Designing a minibinder against a GNAT family acetyltransferase from Erysipelothrix

Target sequence: MIRLATPDDLEAIRLIASITWKEAYKDLIPLDIINRFIEDAYSPTVLERRIETTKFMVAVQDDYIVGFANYEIRDNDLYIVALYVLPTHQRAGVGSELLSFIEASVPDTINQAYVDVENGNVSAETFYKKYGFVQKICIPDTLYGYPLKTLRMVYEVKR

Starting binder: MEELIEFLEMMLKYMKMAIEEVKKYKENGGKDPEEFVRRIRKLLNLIRIAESEFVLKWEEFKQQ

Co-folded model of the target and the binder:
């Protein structure tokens, strides 16, 4: 079941983000950089603000939260800010349910969705490609001074 | 191995917090039962997340 997030979900969202980032990036990004990102982007204060200011949702399965996503509308485009599913549930269609819910939730004027993924995250690239995203550009980037590349993927929303 | 320990420590941390919530509710004579239930549910949610991920890593360990 997909529902909007509430402040009661903050700790679960932070925990899921921490688990999924460590699993996805343990061989690509130093652990101290991963921990720094989680502390900054998913601190209680920042996360509470994100829940209030963006469209934020959680996926509930087996009577607990197993994934989350949030999105924004930017210049009439849909931006997927975050989408994460616990490793235990990644092969159960939860990510597709989150994307489908987002796609059904946006105005008819929205024709494109985009997401930014760290280059080398093969499971995320595979997931988004299967859903219909295509790579648009890959650019140099940093995370707390650590060099990486950001891959922007784009999906044409079907109406 | 380190991941197995981390998930067990998470479960222990959240269980300890749940024990403290139950103690506080008993000490205040059962005031505000809806808030108590809400707080316990949040902790149970976190315990279930840590447990499911521990089980995943445990099964991966057994396959080696």
């Amino acid at each position: 079941m997909i529902r909007l997030a509430t402040p009661d979900d903050l700790e679960a969202i932070r925990l899921i983000a921490s688990i999924t980032w460590k699993e996805a990036y343990k061989d690509l990004i130093p652990l101290d950089i991963i921990n720094r990102f989680i502390e900054d982007a998913y601190s209680p204060t920042v996360l509470e603000r994100r829940i209030e200011t963006t469209k934020f949702m959680v996926a509930v399965q087996d009577d607990y939260i197993v994934g989350f996503a949030n999105y924004e509308i930017r210049d009439n485009d849909l931006y997927i800010v975050a989408l994460y599913v616990l490793p235990t549930h990644q092969r159960a269609g939860v990510g597709s349910e989150l994307l489908s819910f987002i796609e059904a939730s946006v105005p008819d004027t929205i024709n494109q969705a985009y997401v930014d993924v760290e280059n080398g995250n093969v499971s995320a690239e595979t997931f988004y490609k299967k859903y219909g995203f295509v790579q648009k550009i890959c650019i140099p980037d940093t995370l707390y001074g650590y060099p990486l590349k950001t891959l922007r993927m784009v999906y044409e929303v079907k109406r | 191995m380190e991941e197995l320990i981390e998930f067990l420590e998470m479960m222990l941390k959240y269980m300890k917090m749940a024990i403290e919530e139950v103690k506080k509710y008993k000490e205040n004579g059962g005031k505000d039962p809806e808030e108590f239930v809400r707080r316990i549910r949040k902790l149970l949610n976190l315990i279930r997340i840590a447990e499911s991920e521990f089980v995943l890593k445990w099964e991966e360990f057994k396959q080696q």

Nothing here has been assayed; all structures and effects on binding are model predictions.

1. S52I gives a predicted interface far worse than that of the starting design. Binder S52, on helix 2, only grazes target Y64, L86 and T88, and with isoleucine the model cannot place the binder reliably. A branched side chain may simply not fit here.

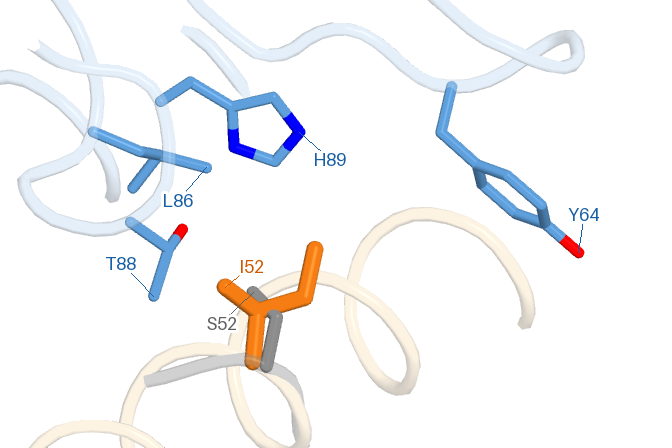
S52I beside target Y64, L86, T88 and H89, with the old side chain gray, the new one orange and target residues blue. Here and below, any dashes link polar atoms that lie close in one sampled model; the text follows the consensus of the predictions, so the two can differ.

2. In this model, K57H appears to leave the binder worse at binding. K57, on helix 2, forms a salt bridge with target E23 despite the nearby positive charge of target K26. The shorter, mostly neutral histidine holds no lasting contact, so losing the bridge probably outweighs any relief from repulsion.

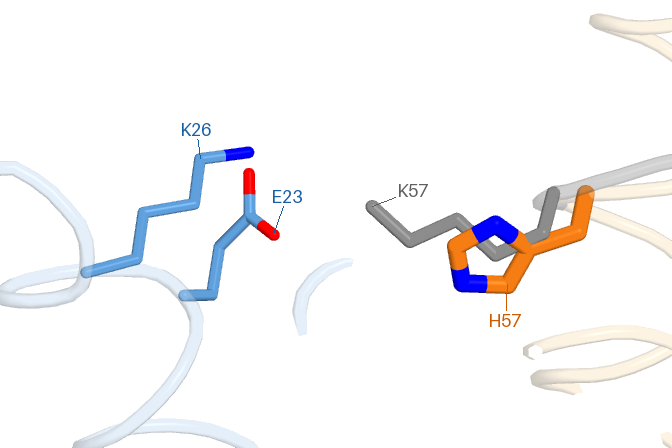
K57H with target E23 and K26.

3. With E53D, the binder is expected to bind much less strongly. Its helix 2 glutamate lies against target I19, L86, P87 and T88, hydrogen bonding to the backbone and side chain of T88. Aspartate yields no dependable complex. The charge is unchanged, which suggests that reach matters.

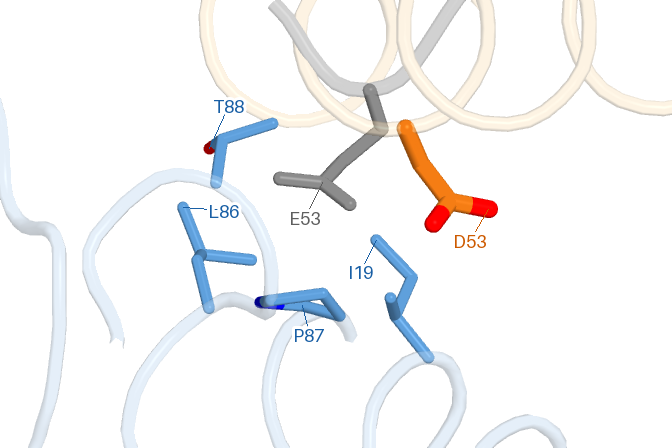
E53D with target I19, L86, P87 and T88.

4. The L46A variant is predicted to engage the target less strongly than the running best. L46, on helix 2, covers target E11, A12 and L15, whereas alanine just brushes L15. Binder I49 also loses target L15. Binder Y14 picks up contacts with target E11 and L15, apparently without making up for the leucine.

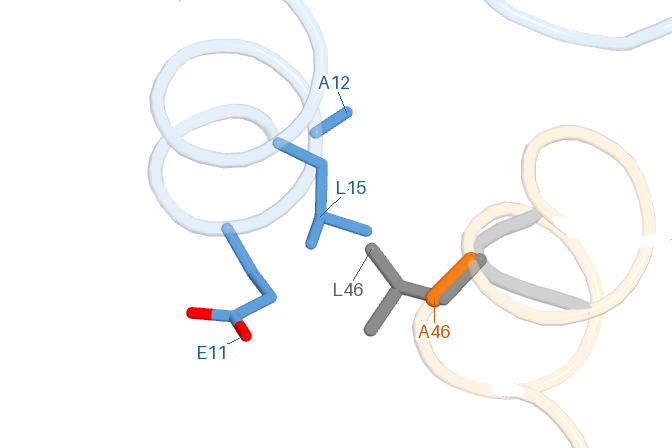
L46A with target E11, A12 and L15.

5. The computed interface for I49F is far worse than that of the running best. I49, on helix 2, nestles among target A12, L15, I16, Y64 and L86. Phenylalanine leaves the binding mode unresolved, probably because this hydrophobic pocket cannot take a rigid ring.

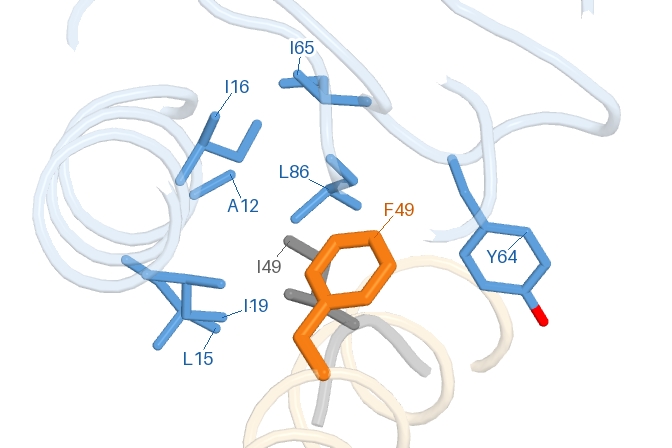
I49F among target A12, L15, I16, Y64 and L86.

6. R48M/L56E appears to weaken binding in the model. On helix 2, M48 keeps arginine's contact with target Y64, while E56 keeps leucine's with target P87 and T88 and adds a hydrogen bond to the T88 backbone. However, binder I49 loses its packing with target Y64, and binder E53 with target T88. Either substitution could be responsible.

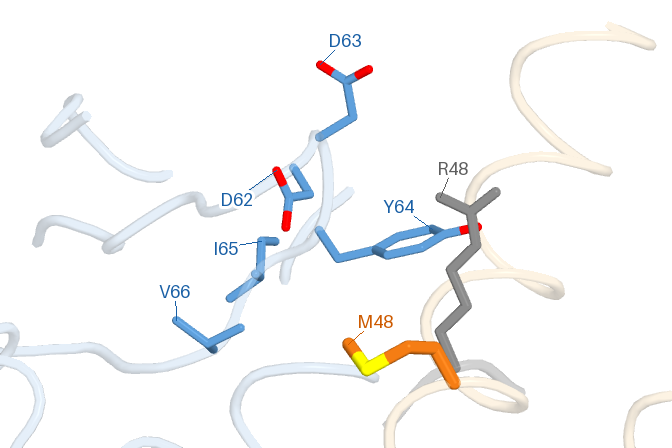
R48M with target D62, D63 and Y64.

7. With K42R, the binder is expected to bind about as strongly as before. Both side chains rest against target D8 from helix 2, and arginine adds a salt bridge. That brings no clear gain, perhaps because binder R38 already pairs with D8. The starting design remains the running best.

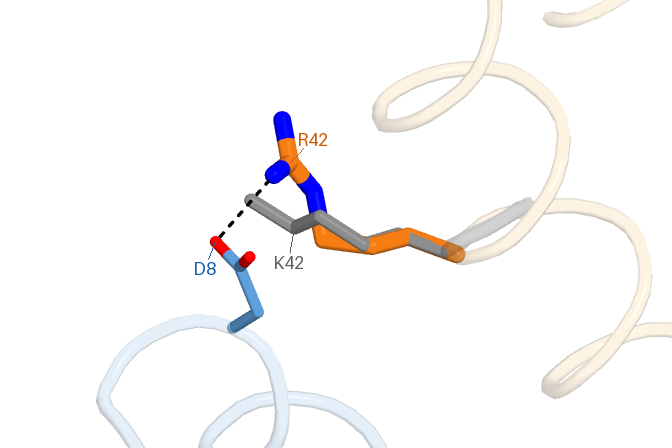
K42R with target D8.

8. The K42Q/R48K variant is predicted to engage the target more strongly, and it becomes the running best. Binder Q42 stays against target D8 and adds a hydrogen bond to it, while K48 preserves the contact with target Y64. Binder R39 also gains a salt bridge to target E11. Better polar pairing along this acidic stretch may explain the gain, but neither substitution can be credited alone.

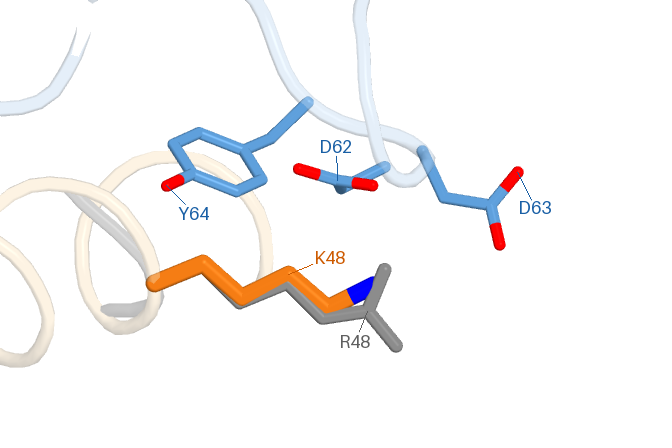
R48K with target D62, D63 and Y64.

9. For F7W/N45M, the modelled interface is far worse than that of the running best. Binder F7, on helix 1, touches target I19. Binder N45, on helix 2, meets target Y64 and hydrogen bonds to the I65 backbone. The variant has no trustworthy placement. Tryptophan adds bulk and methionine lacks asparagine's amide, so both could contribute.

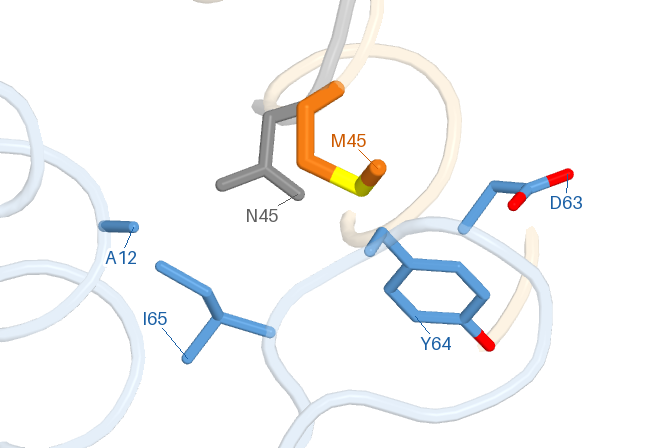
N45M laid onto the earlier design's pose, with target A12, D63, Y64 and I65.

10. In this model, Y14W/K48R makes a poorer binder. On helix 1, tryptophan contacts target L15 as tyrosine does. Binder R48 keeps target Y64 and adds a hydrogen bond to the target's D63 backbone, and binder Q42 gains one to the D8 backbone. These contacts do not explain the decline.

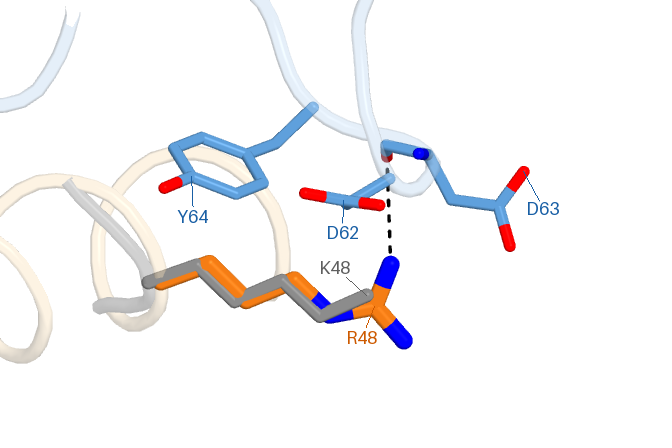
K48R with target D62, D63 and Y64.

11. With M15R, predicted binding stays about the same. Neither methionine nor arginine makes a persistent target contact from this helix 1 position, which fits the neutral result. The substitution is not carried forward.

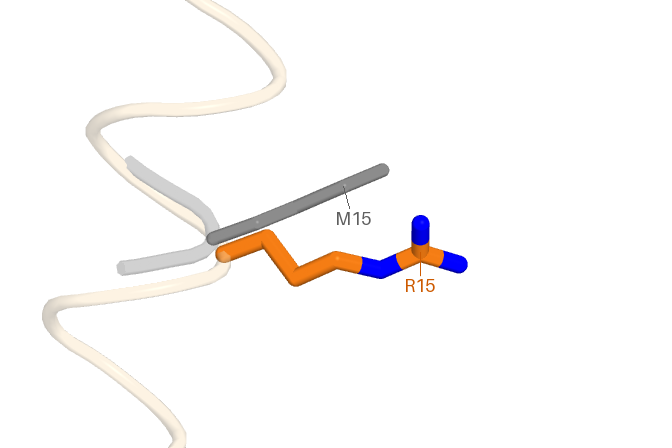
M15R, with no target residue close enough to draw.

12. The N45E/L46V variant is computed to engage the target less strongly than the running best. Binder E45 retains contact with target Y64 and the I65 backbone but brings a negative charge near target D9. Valine keeps only target E11 of leucine's partners, and binder M10 loses target L15. Repulsion and thinner packing are both plausible causes.

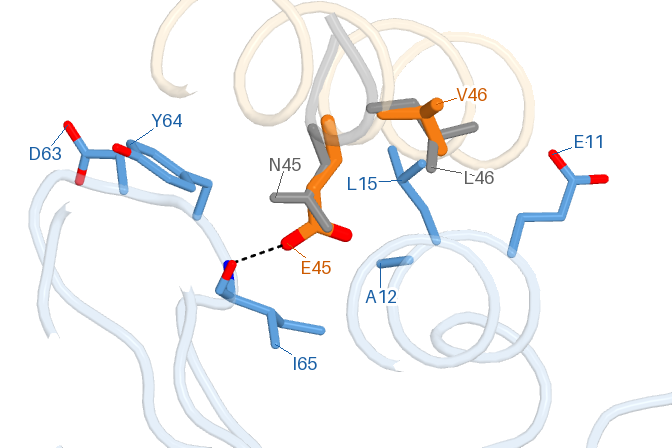
N45E/L46V with target E11, A12, L15, Y64 and I65.

13. F7W alone gives a worse predicted interface than the running best. Tryptophan reaches target L15 as well as I19, but binder S52 loses a hydrogen bond to target Y64 and binder E53 loses target L86. The larger ring may nudge helix 2 out of place. The drop is smaller than in round 9, suggesting that N45M adds harm there.

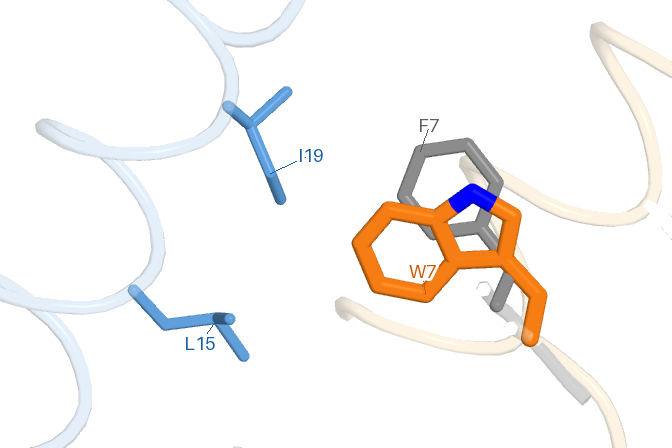
F7W with target L15 and I19.

14. In this model, M11E appears to improve binding, and it joins K42Q/R48K in the running best. Neither residue at this helix 1 position holds a contact with the target, so the contacts offer no explanation. An effect on the binder's own helices or overall charge is possible.

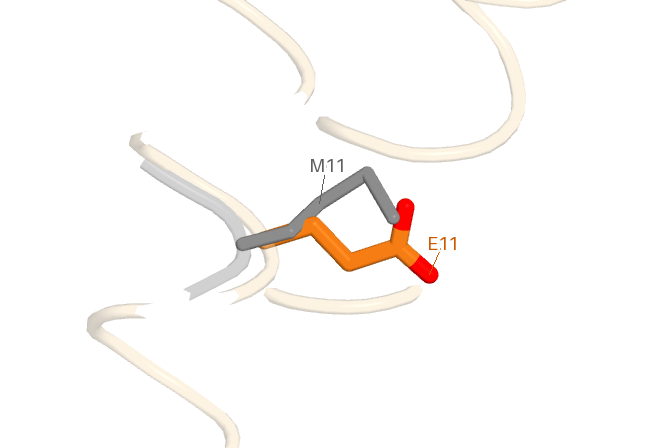
M11E, with no target residue near enough to show.

15. With R38K, the binder is expected to hold the target about as strongly. Lysine reproduces arginine's packing and salt bridge with target D8, so either positive side chain seems to serve at this helix 2 position. The running best keeps R38.

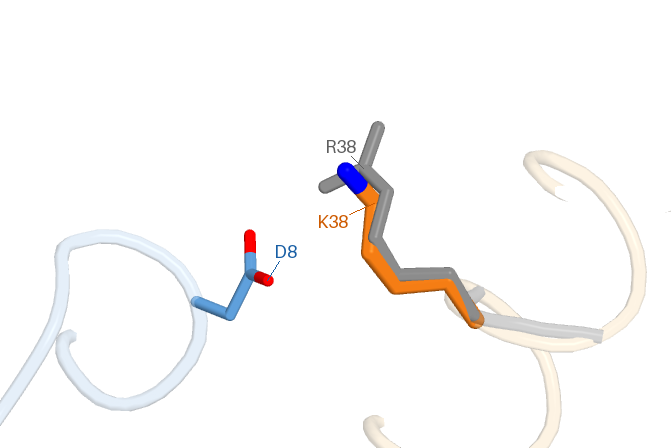
R38K with target D8.

16. The R39K variant is predicted to bind less strongly than the running best. Binder R39, on helix 2, forms a salt bridge with target E11, while lysine finds no stable partner. Unlike its neighbour, this position seems to need arginine's longer reach or broader charged group.

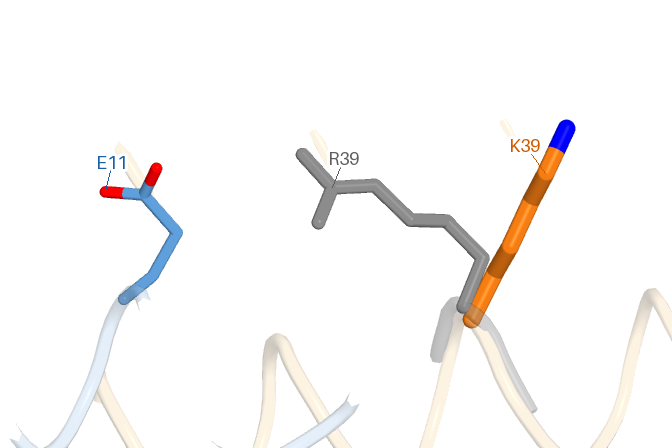
R39K with target E11.

17. The computed interface for Y14L/R39I is far worse than that of the running best. The pair removes the binder's aromatic ring from target L15 and its salt bridge to target E11, and no convincing complex emerges. Round 16 suggests the bridge matters, but the share due to Y14L is unknown.

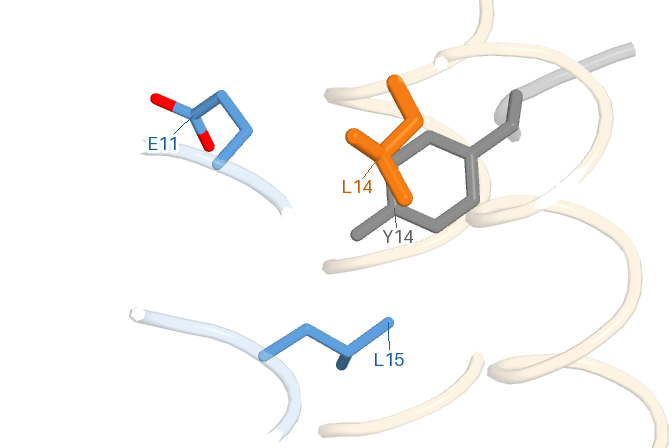
Y14L with target E11 and L15.

18. In this model, E53M leaves the binder better at binding, and it is kept. Methionine retains target I19 and P87 but gives up glutamate's other packing and its hydrogen bonds to target T88. Binder R38 stops packing against target D8, though their salt bridge survives. A long, uncharged side chain may suit this largely nonpolar patch by avoiding the cost of burying a carboxylate. That also fits the result with short, charged aspartate in round 3.

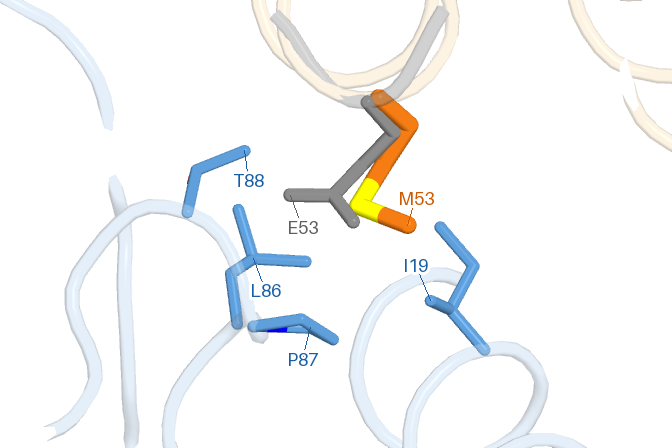
E53M with target I19, L86, P87 and T88.

The best design overall carries M11E/K42Q/R48K/E53M. It is predicted to bind far better than the start, and its interface is modelled with confidence.

Final binder: MEELIEFLEMELKYMKMAIEEVKKYKENGGKDPEEFVRRIRQLLNLIKIAESMFVLKWEEFKQQ

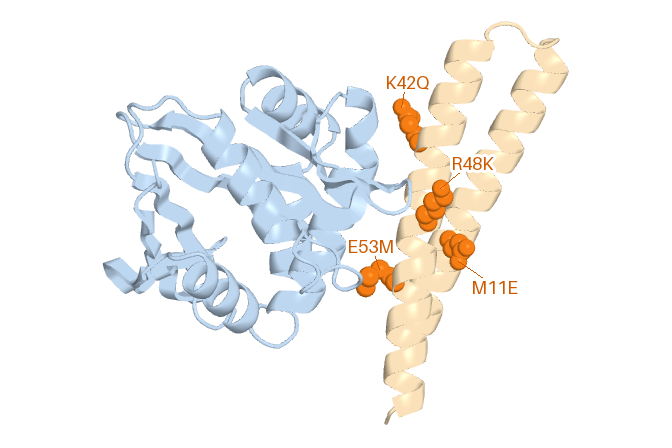
The final complex, with the target pale blue, the binder pale orange and the M11E/K42Q/R48K/E53M side chains as orange spheres.

The predictions favor a binder whose helix 2 carries most of the interface, with closely fitted aliphatic side chains at its centre. Binder L46 covers target A12 and L15, I49 fills the pocket between target L15, I16, Y64 and L86, and M53 and L56 meet the region around target P87. From helix 1, binder F7, M10 and Y14 add hydrophobic cover over target L15 and I19.

Around that core, the model prefers polar partners for the target's acids: arginine or lysine at binder 38 for D8, arginine at 39 for E11, and lysine at 57 for E23. Binder Q42 and K48 are favored as a pair, N45 bonds to the target's I65 backbone, and small S52 bonds to target Y64. Glutamate at binder 11 helps without a direct contact.

The predictions argue against extra bulk at binder 7, 49 and 52, shorter side chains at 46 and 53, and loss of the salt bridges from 39 and 57. An added hydrogen bond or salt bridge is not enough to assume better predicted binding.